Engineer: The target is a PqqD family protein, with this sequence: MDLPKKTKEMAWSKLGETYILVDPATNKTFNIDTTSFLIWVQCDGKTSVEDMTDIFSVNGNRDIVKAAIVGIIDKLKDYGLVSLSS

The starting minibinder is: NLSDKEKRRLYRKIVREVAKKEEPRLAGNPKLIEKIAESLFYVPKKNGITDIEVIRSFAKAIIELAMLPQ

Backbone model:
């Protein structure tokens, strides 16, 4: 069971529709959209993809919402912003 | 500090405001607005987020997810 978790604390700020995350150790920055930031915030190691899907698929569109969340988490994992633990 | 009841009222108002601007189809669906507002209430509370412009951006993102086509 995948429980996505933020890899570390990140400083962040909002710039229009984009969030800028900064790794405090390296000063590396990541620009992500608002929906990706919403999902990153949920990545606390205690909230599964199924849980996130339940929270956000309020209009009966579960399959497409789950696909969107999975795609976002994969992107965040590739950036090193979240990790999957079991 | 706003109570949970006051936050729910505020977040419902924010969802209506964002929907009016971004997703007019939602404005005539009060049940869906309420469901989106419940989702919006949970996320900032859980994560200690109080900045109103951040909360407004979350409302927009939650609306976009809710309105994804099947």
């Amino acid at each position: 069971m995948d429980l996505p978790k933020k890899t570390k604390e990140m400083a962040w700020s909002k710039l229009g529709e984009t969030y800028i995350l900064v790794d405090p150790a390296t000063n590396k920055t990541f620009n992500i959209d608002t929906t990706s930031f919403l999902i990153w915030v949920q990545c606390d190691g205690k909230t599964s993809v199924e849980d996130m899907t339940d929270i956000f698929s309020v209009n009966g569109n579960r399959d497409i919402v789950k696909a969107a969340i999975v795609g976002i988490i994969d992107k965040l994992k590739d950036y090193g912003l979240v990790s999957l633990s079991s | 500090n706003l109570s949970d009841k006051e936050k729910r009222r505020l977040y419902r108002k924010i969802v209506r405001e964002v929907a009016k601007k971004e997703e007019p189809r939602l404005a005539g669906n009060p049940k869906l607005i309420e469901k989106i507002a419940e989702s919006l209430f949970y996320v900032p509370k859980k994560n200690g987020i109080t900045d109103i412009e951040v909360i407004r951006s979350f409302a927009k993102a939650i609306i976009e997810l809710a309105m994804l086509p099947q």

Analyst: All structures and outcomes here are computed predictions, not binding measurements.

Engineer: What happens with I49->R, F58->L and P69->K in the binder?

Analyst: The variant scores below the starting design, which remains the working design. The binder's loop residue I49 rests against target V41, and arginine gives up that hydrophobic contact. In helix 3, L58 still reaches target F37 and L38, while position 69 only grazes target I64 either way. The lost loop contact may matter, but no edit is isolated.

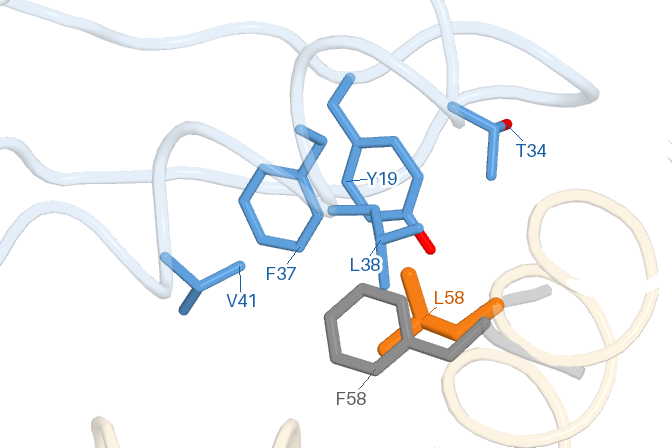
F58->L beside target Y19, F37, L38 and V41, with the old side chain gray, the new one orange and target residues blue. In every panel, a dashed line is a polar contact in that particular model; the text goes by what most predictions agree on, which may be fewer bonds.

Engineer: How about P30->D in helix 2 and E53->D in helix 3?

Analyst: They leave the prediction about level, so neither is kept. Position 30 has no stable contact with the target, and either acid at 53 just brushes target K14. Binder V43 loses its contact with target L38, apparently at little cost.

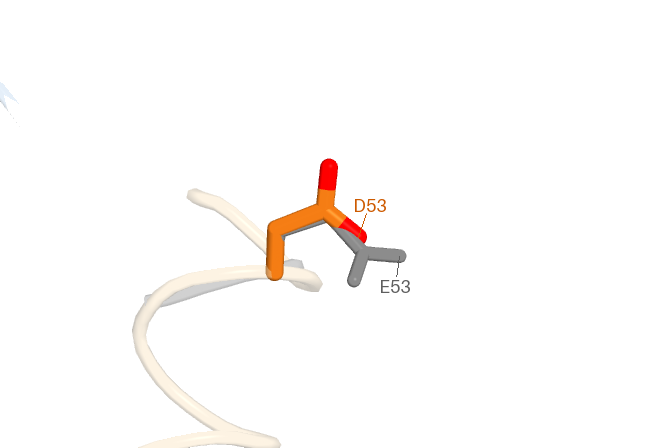
E53->D, with no target residue near enough to be drawn.

Engineer: And K46->H in helix 2 with L65->S in helix 3?

Analyst: That pair is expected to hurt badly. Binder K46 forms a salt bridge with target D44 and a hydrogen bond with T47; histidine, shorter and mostly uncharged, makes neither. Binder L65 lies against target T35 and F56, and its backbone bonds to N61. Serine replaces all this with a hydrogen bond to the F56 backbone, and the binder shifts on the target. Losing either the charge pair or the hydrophobic anchor could be responsible.

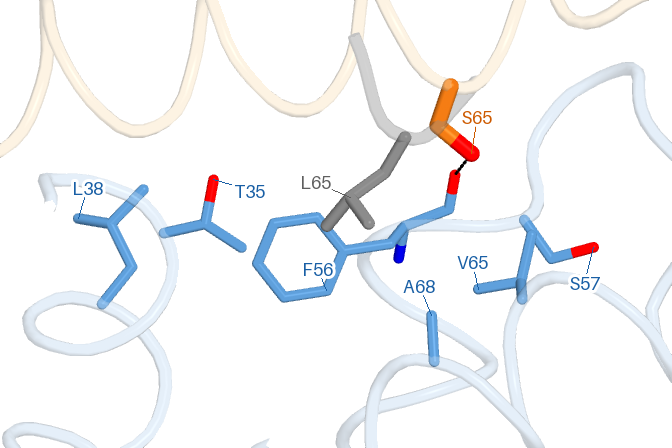
L65->S among target T35, L38, F56 and V65.

Engineer: What do L32->I, F58->L and E64->P do?

Analyst: Together they score below the working design. I32 in helix 2 keeps leucine's contacts with target V58 and N59, and L58 still meets target F37 and L38. Binder E64 only skims target T35, but proline removes a backbone hydrogen bond donor and may distort helix 3. That would fit the loss of the nearby salt bridge from binder K60 to target E17.

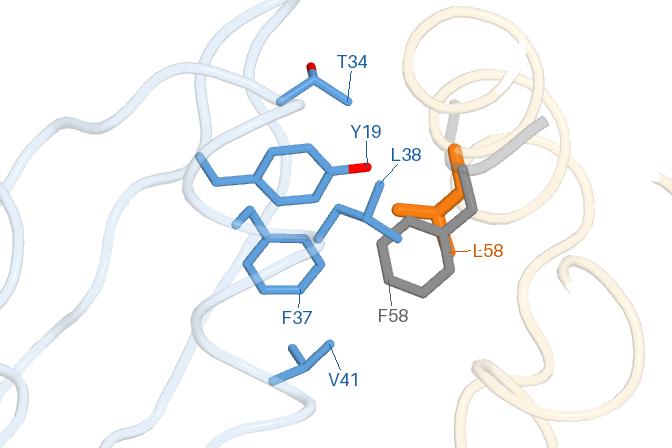
F58->L with target Y19, T34, F37 and L38.

Engineer: Suppose the edits are V43->M, S57->E and E64->Y.

Analyst: The result scores far below the working design. In helix 2, V43 fits against target L38, Q42 and F56, whereas methionine retains only L38. In helix 3, S57 hydrogen bonds to target Y19. Glutamate trades that for a salt bridge with target K14, but also approaches the like charge of target E17, which may offset the gain. Position 64 stays peripheral.

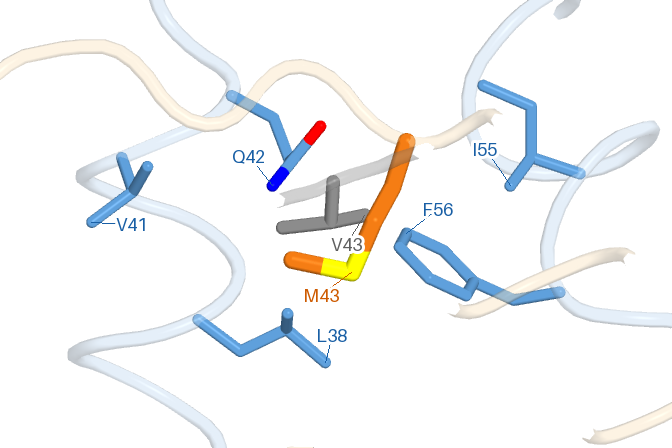
V43->M near target L38, Q42, I55 and F56.

Engineer: What about K46->R, A61->F and P69->G?

Analyst: These are expected to hurt a great deal. Arginine keeps the hydrogen bond to target T47 but loses the D44 salt bridge. A61 in helix 3 sits against target T34 and T35, while phenylalanine reaches T35, L38, I39 and F56. Meanwhile, binder K35 and Y42 let go of target V58 and I55, so the large ring may be prying helix 2 away. Position 69 remains marginal.

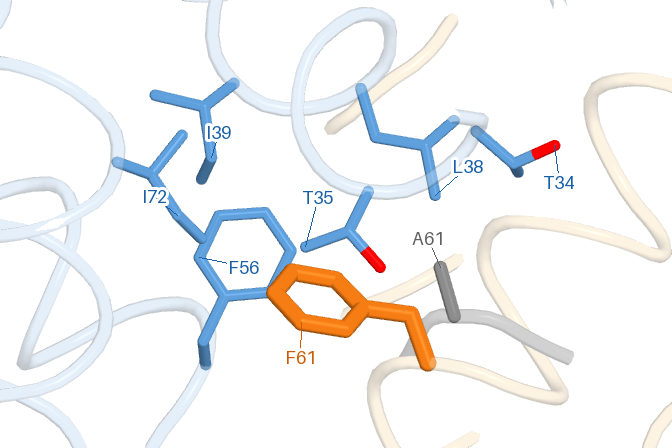
A61->F amid target T34, T35, L38, I39 and F56.

Engineer: How does a variant with I36->L, F58->Q and L68->M fare?

Analyst: It falls far below the working design. Q58 still lies against target F37 and L38, and adds hydrogen bonds to Y19 and the backbone of T34 and L38. Those may not repay the cost of burying a polar amide. In the binder's tail, M68 exchanges target V65 for A68, while position 36 in helix 2 hardly engages. Binder K46 also loses both of its polar partners.

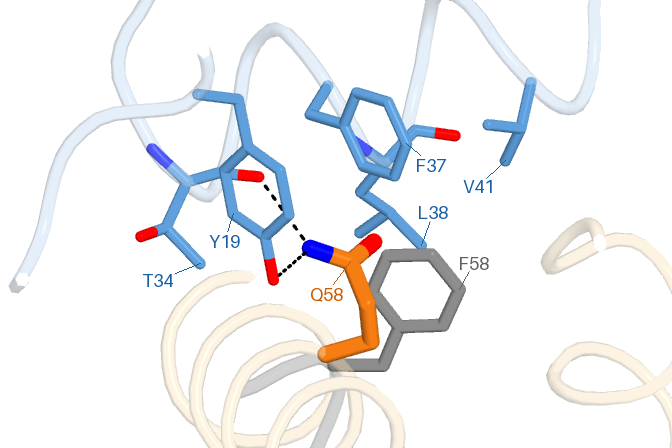
F58->Q next to target Y19, T34, F37 and L38.

Engineer: And K60->F, L65->Q and A66->L, all in helix 3?

Analyst: They are expected to hurt severely. F60 cannot form lysine's salt bridge with target E17. Q65 leaves target T35 and F56 for V65, and L66 touches target N59 without alanine's backbone hydrogen bonds to N59 and N61. The binder shifts, as it does in the variant with serine at 65, suggesting that this position needs a hydrophobic side chain.

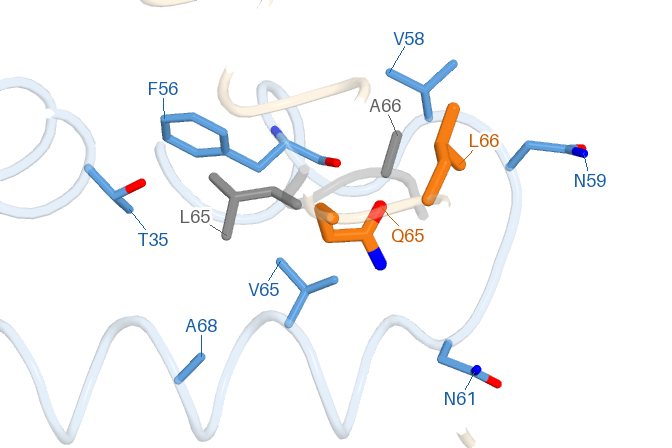
L65->Q and A66->L with target T35, F56, N59, N61 and V65.

Engineer: What comes of S57->A, E64->K and M67->I in the same helix?

Analyst: This combination scores below the working design. Alanine lacks the hydroxyl that bonds to target Y19. Positions 64 and 67 have only glancing contacts to begin with, so the missing hydrogen bond is a plausible cause, though binder L68 also slips off target V65.

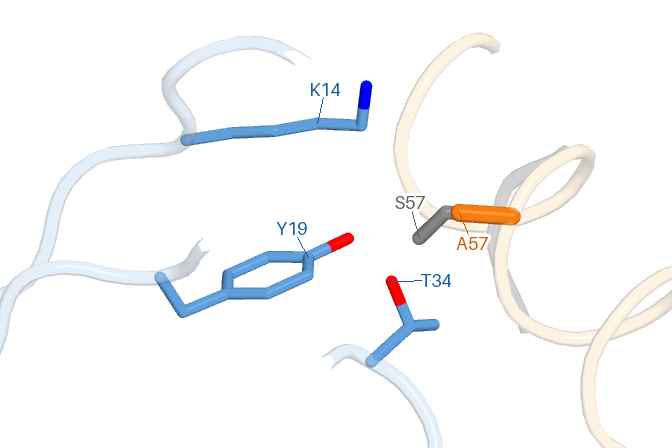
S57->A beside target K14, Y19 and T34.

Engineer: What is predicted for V43->I, F58->L and P69->A?

Analyst: Essentially no change, and the working design stays. Unlike methionine, isoleucine at 43 preserves contact with target L38, Q42 and F56, perhaps because it branches like valine. L58 holds on to target F37 and L38, and A69 gives up only a faint contact. Binder S39 and Y42 lose their hold on target I55 without an evident net penalty. Leucine at 58 therefore looks tolerable, at least in this company.

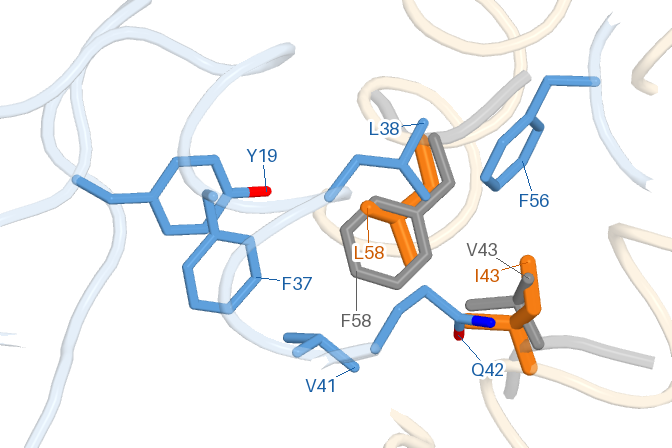
V43->I and F58->L with target F37, L38, Q42 and F56.

Engineer: How about L32->A with F58->P?

Analyst: That variant scores far below the working design. The binder cannot be placed reliably, so there are no new contacts to interpret. Alanine may be too short to reach target V58 and N59 as leucine does, and proline probably disrupts helix 3 while removing the ring that covers target F37 and L38.

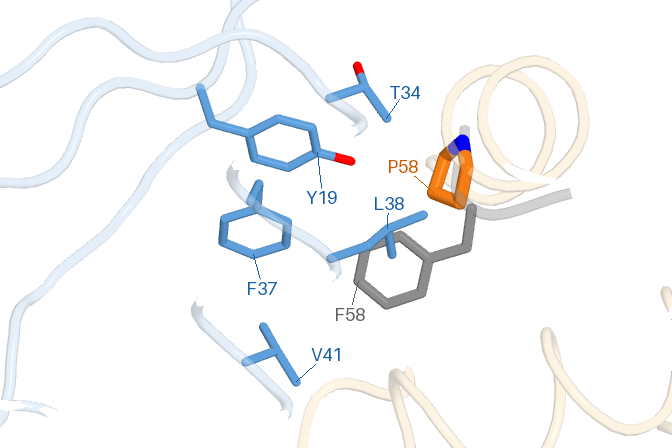
F58->P with target Y19, F37, L38 and V41.

Engineer: And E22->Y, N29->D and E53->D?

Analyst: These are expected to help, and all three enter the working design. Position 22 in helix 1 and position 29 in the following loop make no lasting target contact, and D53 brushes target K14 as glutamate does. The interface even loses some contacts, including the salt bridge from binder K60 to target E17. The contacts do not explain the gain.

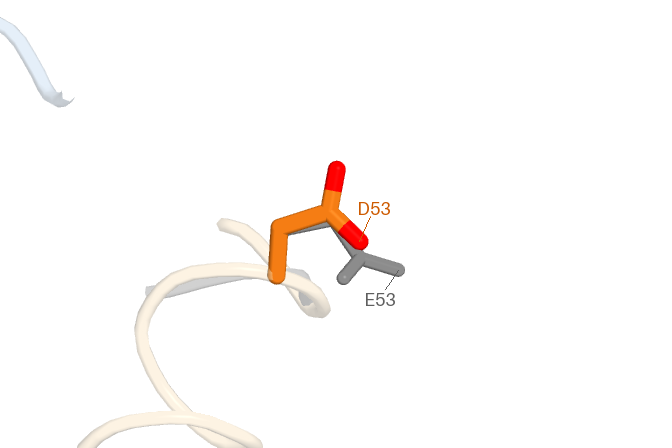
E53->D, without any target residue close enough to show.

Engineer: What do N47->G and E64->R do on that background?

Analyst: They make no appreciable difference and are not carried forward. In this working design, N47 in helix 2 only grazes target V41 and Q42, and glycine still grazes V41. R64 loses a faint contact with target T35. Neither original side chain seems to contribute much here.

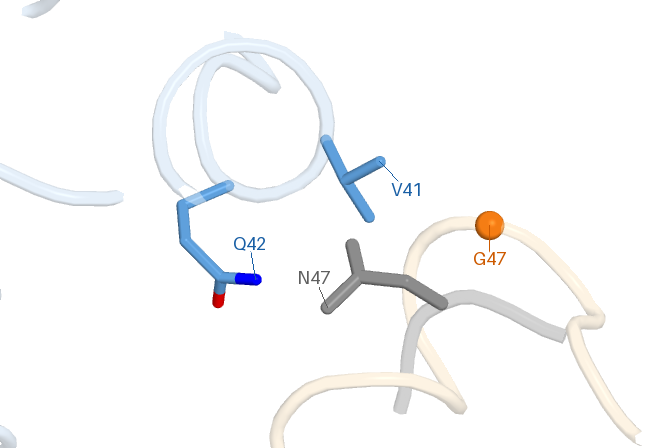
N47->G near target V41 and Q42.

Engineer: What about the neighbouring edits K46->Q and N47->E?

Analyst: The pair scores below the working design. Neutral glutamine loses lysine's hydrogen bond to target T47 and scarcely reaches D44. Binder E47 gains a salt bridge with target K6 and rests on V41, but that apparently fails to make up for removing the lysine.

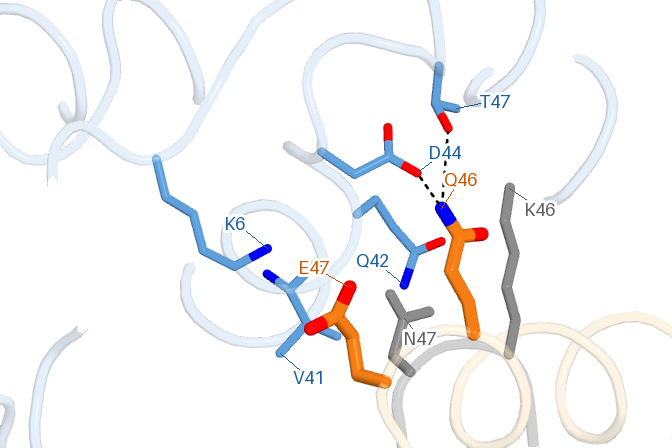
N47->E and K46->Q with target K6, V41, D44 and T47.

Engineer: How do E34->K and P44->A in helix 2 fare?

Analyst: The variant scores above the working design and takes its place. Neither position holds a contact with the target before or after, so the interface offers no explanation. Replacing a proline with helix-friendly alanine may steady the segment carrying binder V43 and K46, but its effect cannot be separated from the charge reversal at 34.

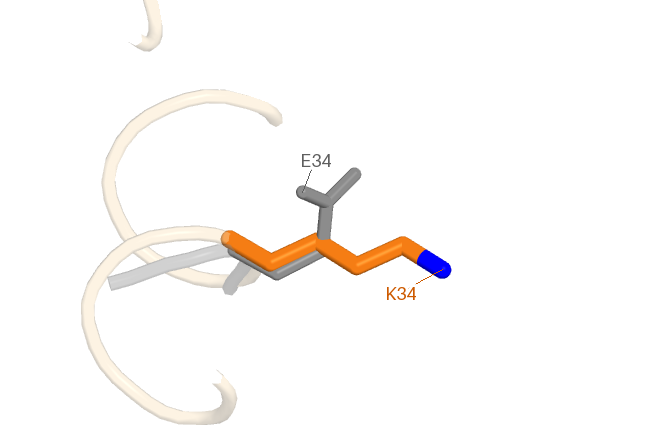
E34->K, with no target residue within drawing range.

Engineer: Suppose the edits are A61->I, L68->F and P69->F.

Analyst: They are expected to hurt. I61 keeps target T34 and T35 and adds L38, but binder L65 loses target T35, possibly through crowding. In the tail, both phenylalanines lean on target I64, while position 68 loses its contact with target V65 and its backbone hydrogen bond to N61. The salt bridge from binder K46 to target D44 disappears too.

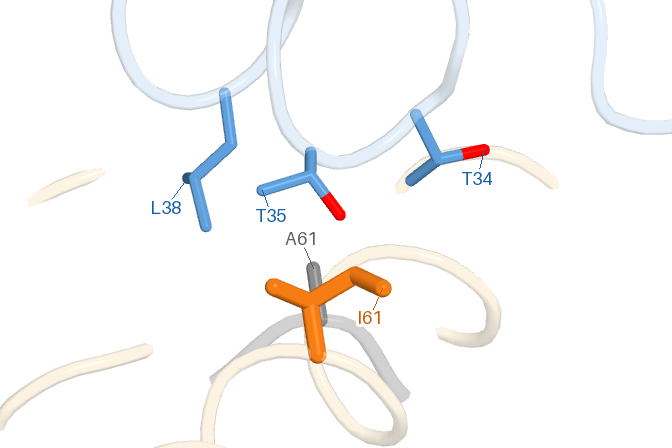
A61->I beside target T34, T35 and L38.

Engineer: And K5->A with R25->K?

Analyst: The variant comes out about even, so the working design is unchanged. Position 5 in helix 1 and position 25 in a loop have no persistent target contacts with either side chain, which fits the neutral result.

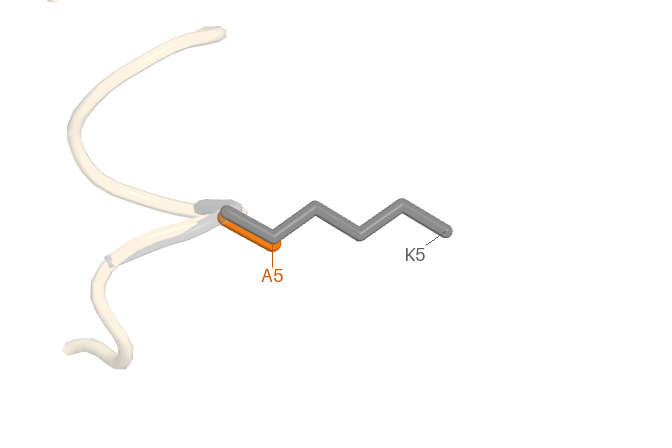
K5->A, with no target residue near enough to appear.

Engineer: What happens with K46->L, L68->F and P69->I?

Analyst: It scores below the working design. Leucine cannot reproduce lysine's salt bridge to target D44 or its hydrogen bond to T47. F68 again keeps target I64 but loses N61 and V65. I69 settles against target N61 and I64, seemingly too little to offset those losses.

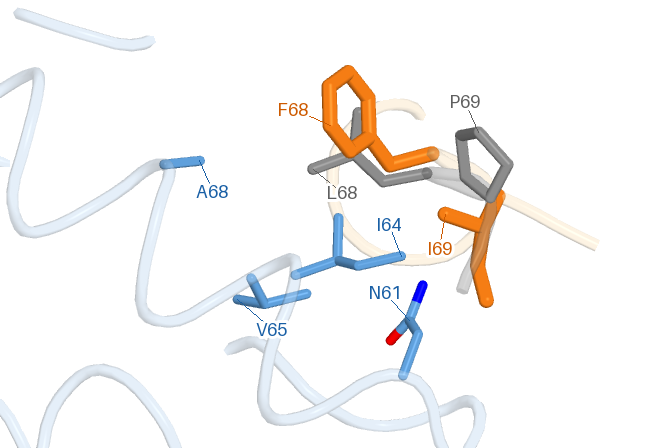
L68->F and P69->I with target N61, I64, V65 and A68.

Engineer: Which design is best overall?

Analyst: The one carrying E22->Y, N29->D, E34->K, P44->A and E53->D. It scores far above the start, and its interface is predicted with confidence. Its sequence is: NLSDKEKRRLYRKIVREVAKKYEPRLAGDPKLIKKIAESLFYVAKKNGITDIDVIRSFAKAIIELAMLPQ

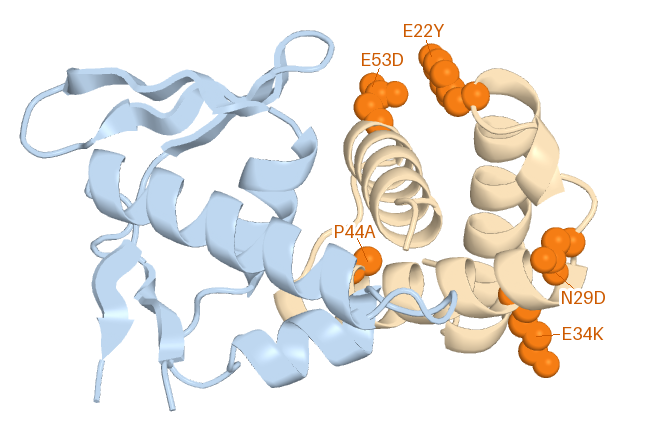
The whole final complex, with the target pale blue, the binder pale orange and side chains that differ from the start as orange spheres.

Engineer: What does this target want from a binder?

Analyst: The predictions favor a hydrophobic face on helices 2 and 3. Binder F58 covers target F37 and L38, while binder V43, I62 and L65 gather around target F56. Isoleucine at 43 and leucine at 58 appear tolerable, and a small alanine at 61 suits target T34 and T35. Further out, binder L32 and K35 meet target V58, binder Y42 meets target I55, and binder V54 meets target W12 and Y19.

Around that face, they favor lysine at 46 for target D44 and T47, serine at 57 for target Y19, and lysine at 60 for target E17, a salt bridge present in the final design. The backbone at binder 65, 66 and 68 bonds to target N61, with leucine at 68 resting on target I64 and V65.

Because the edits come in groups, these preferences are inferences. The predicted gains arise outside the main contacts and leave the anchoring residues in place. The predictions argue against polar side chains at 58 or 65, bulk at 61, phenylalanine at 68, proline within helix 3, and replacing binder K46 or S57.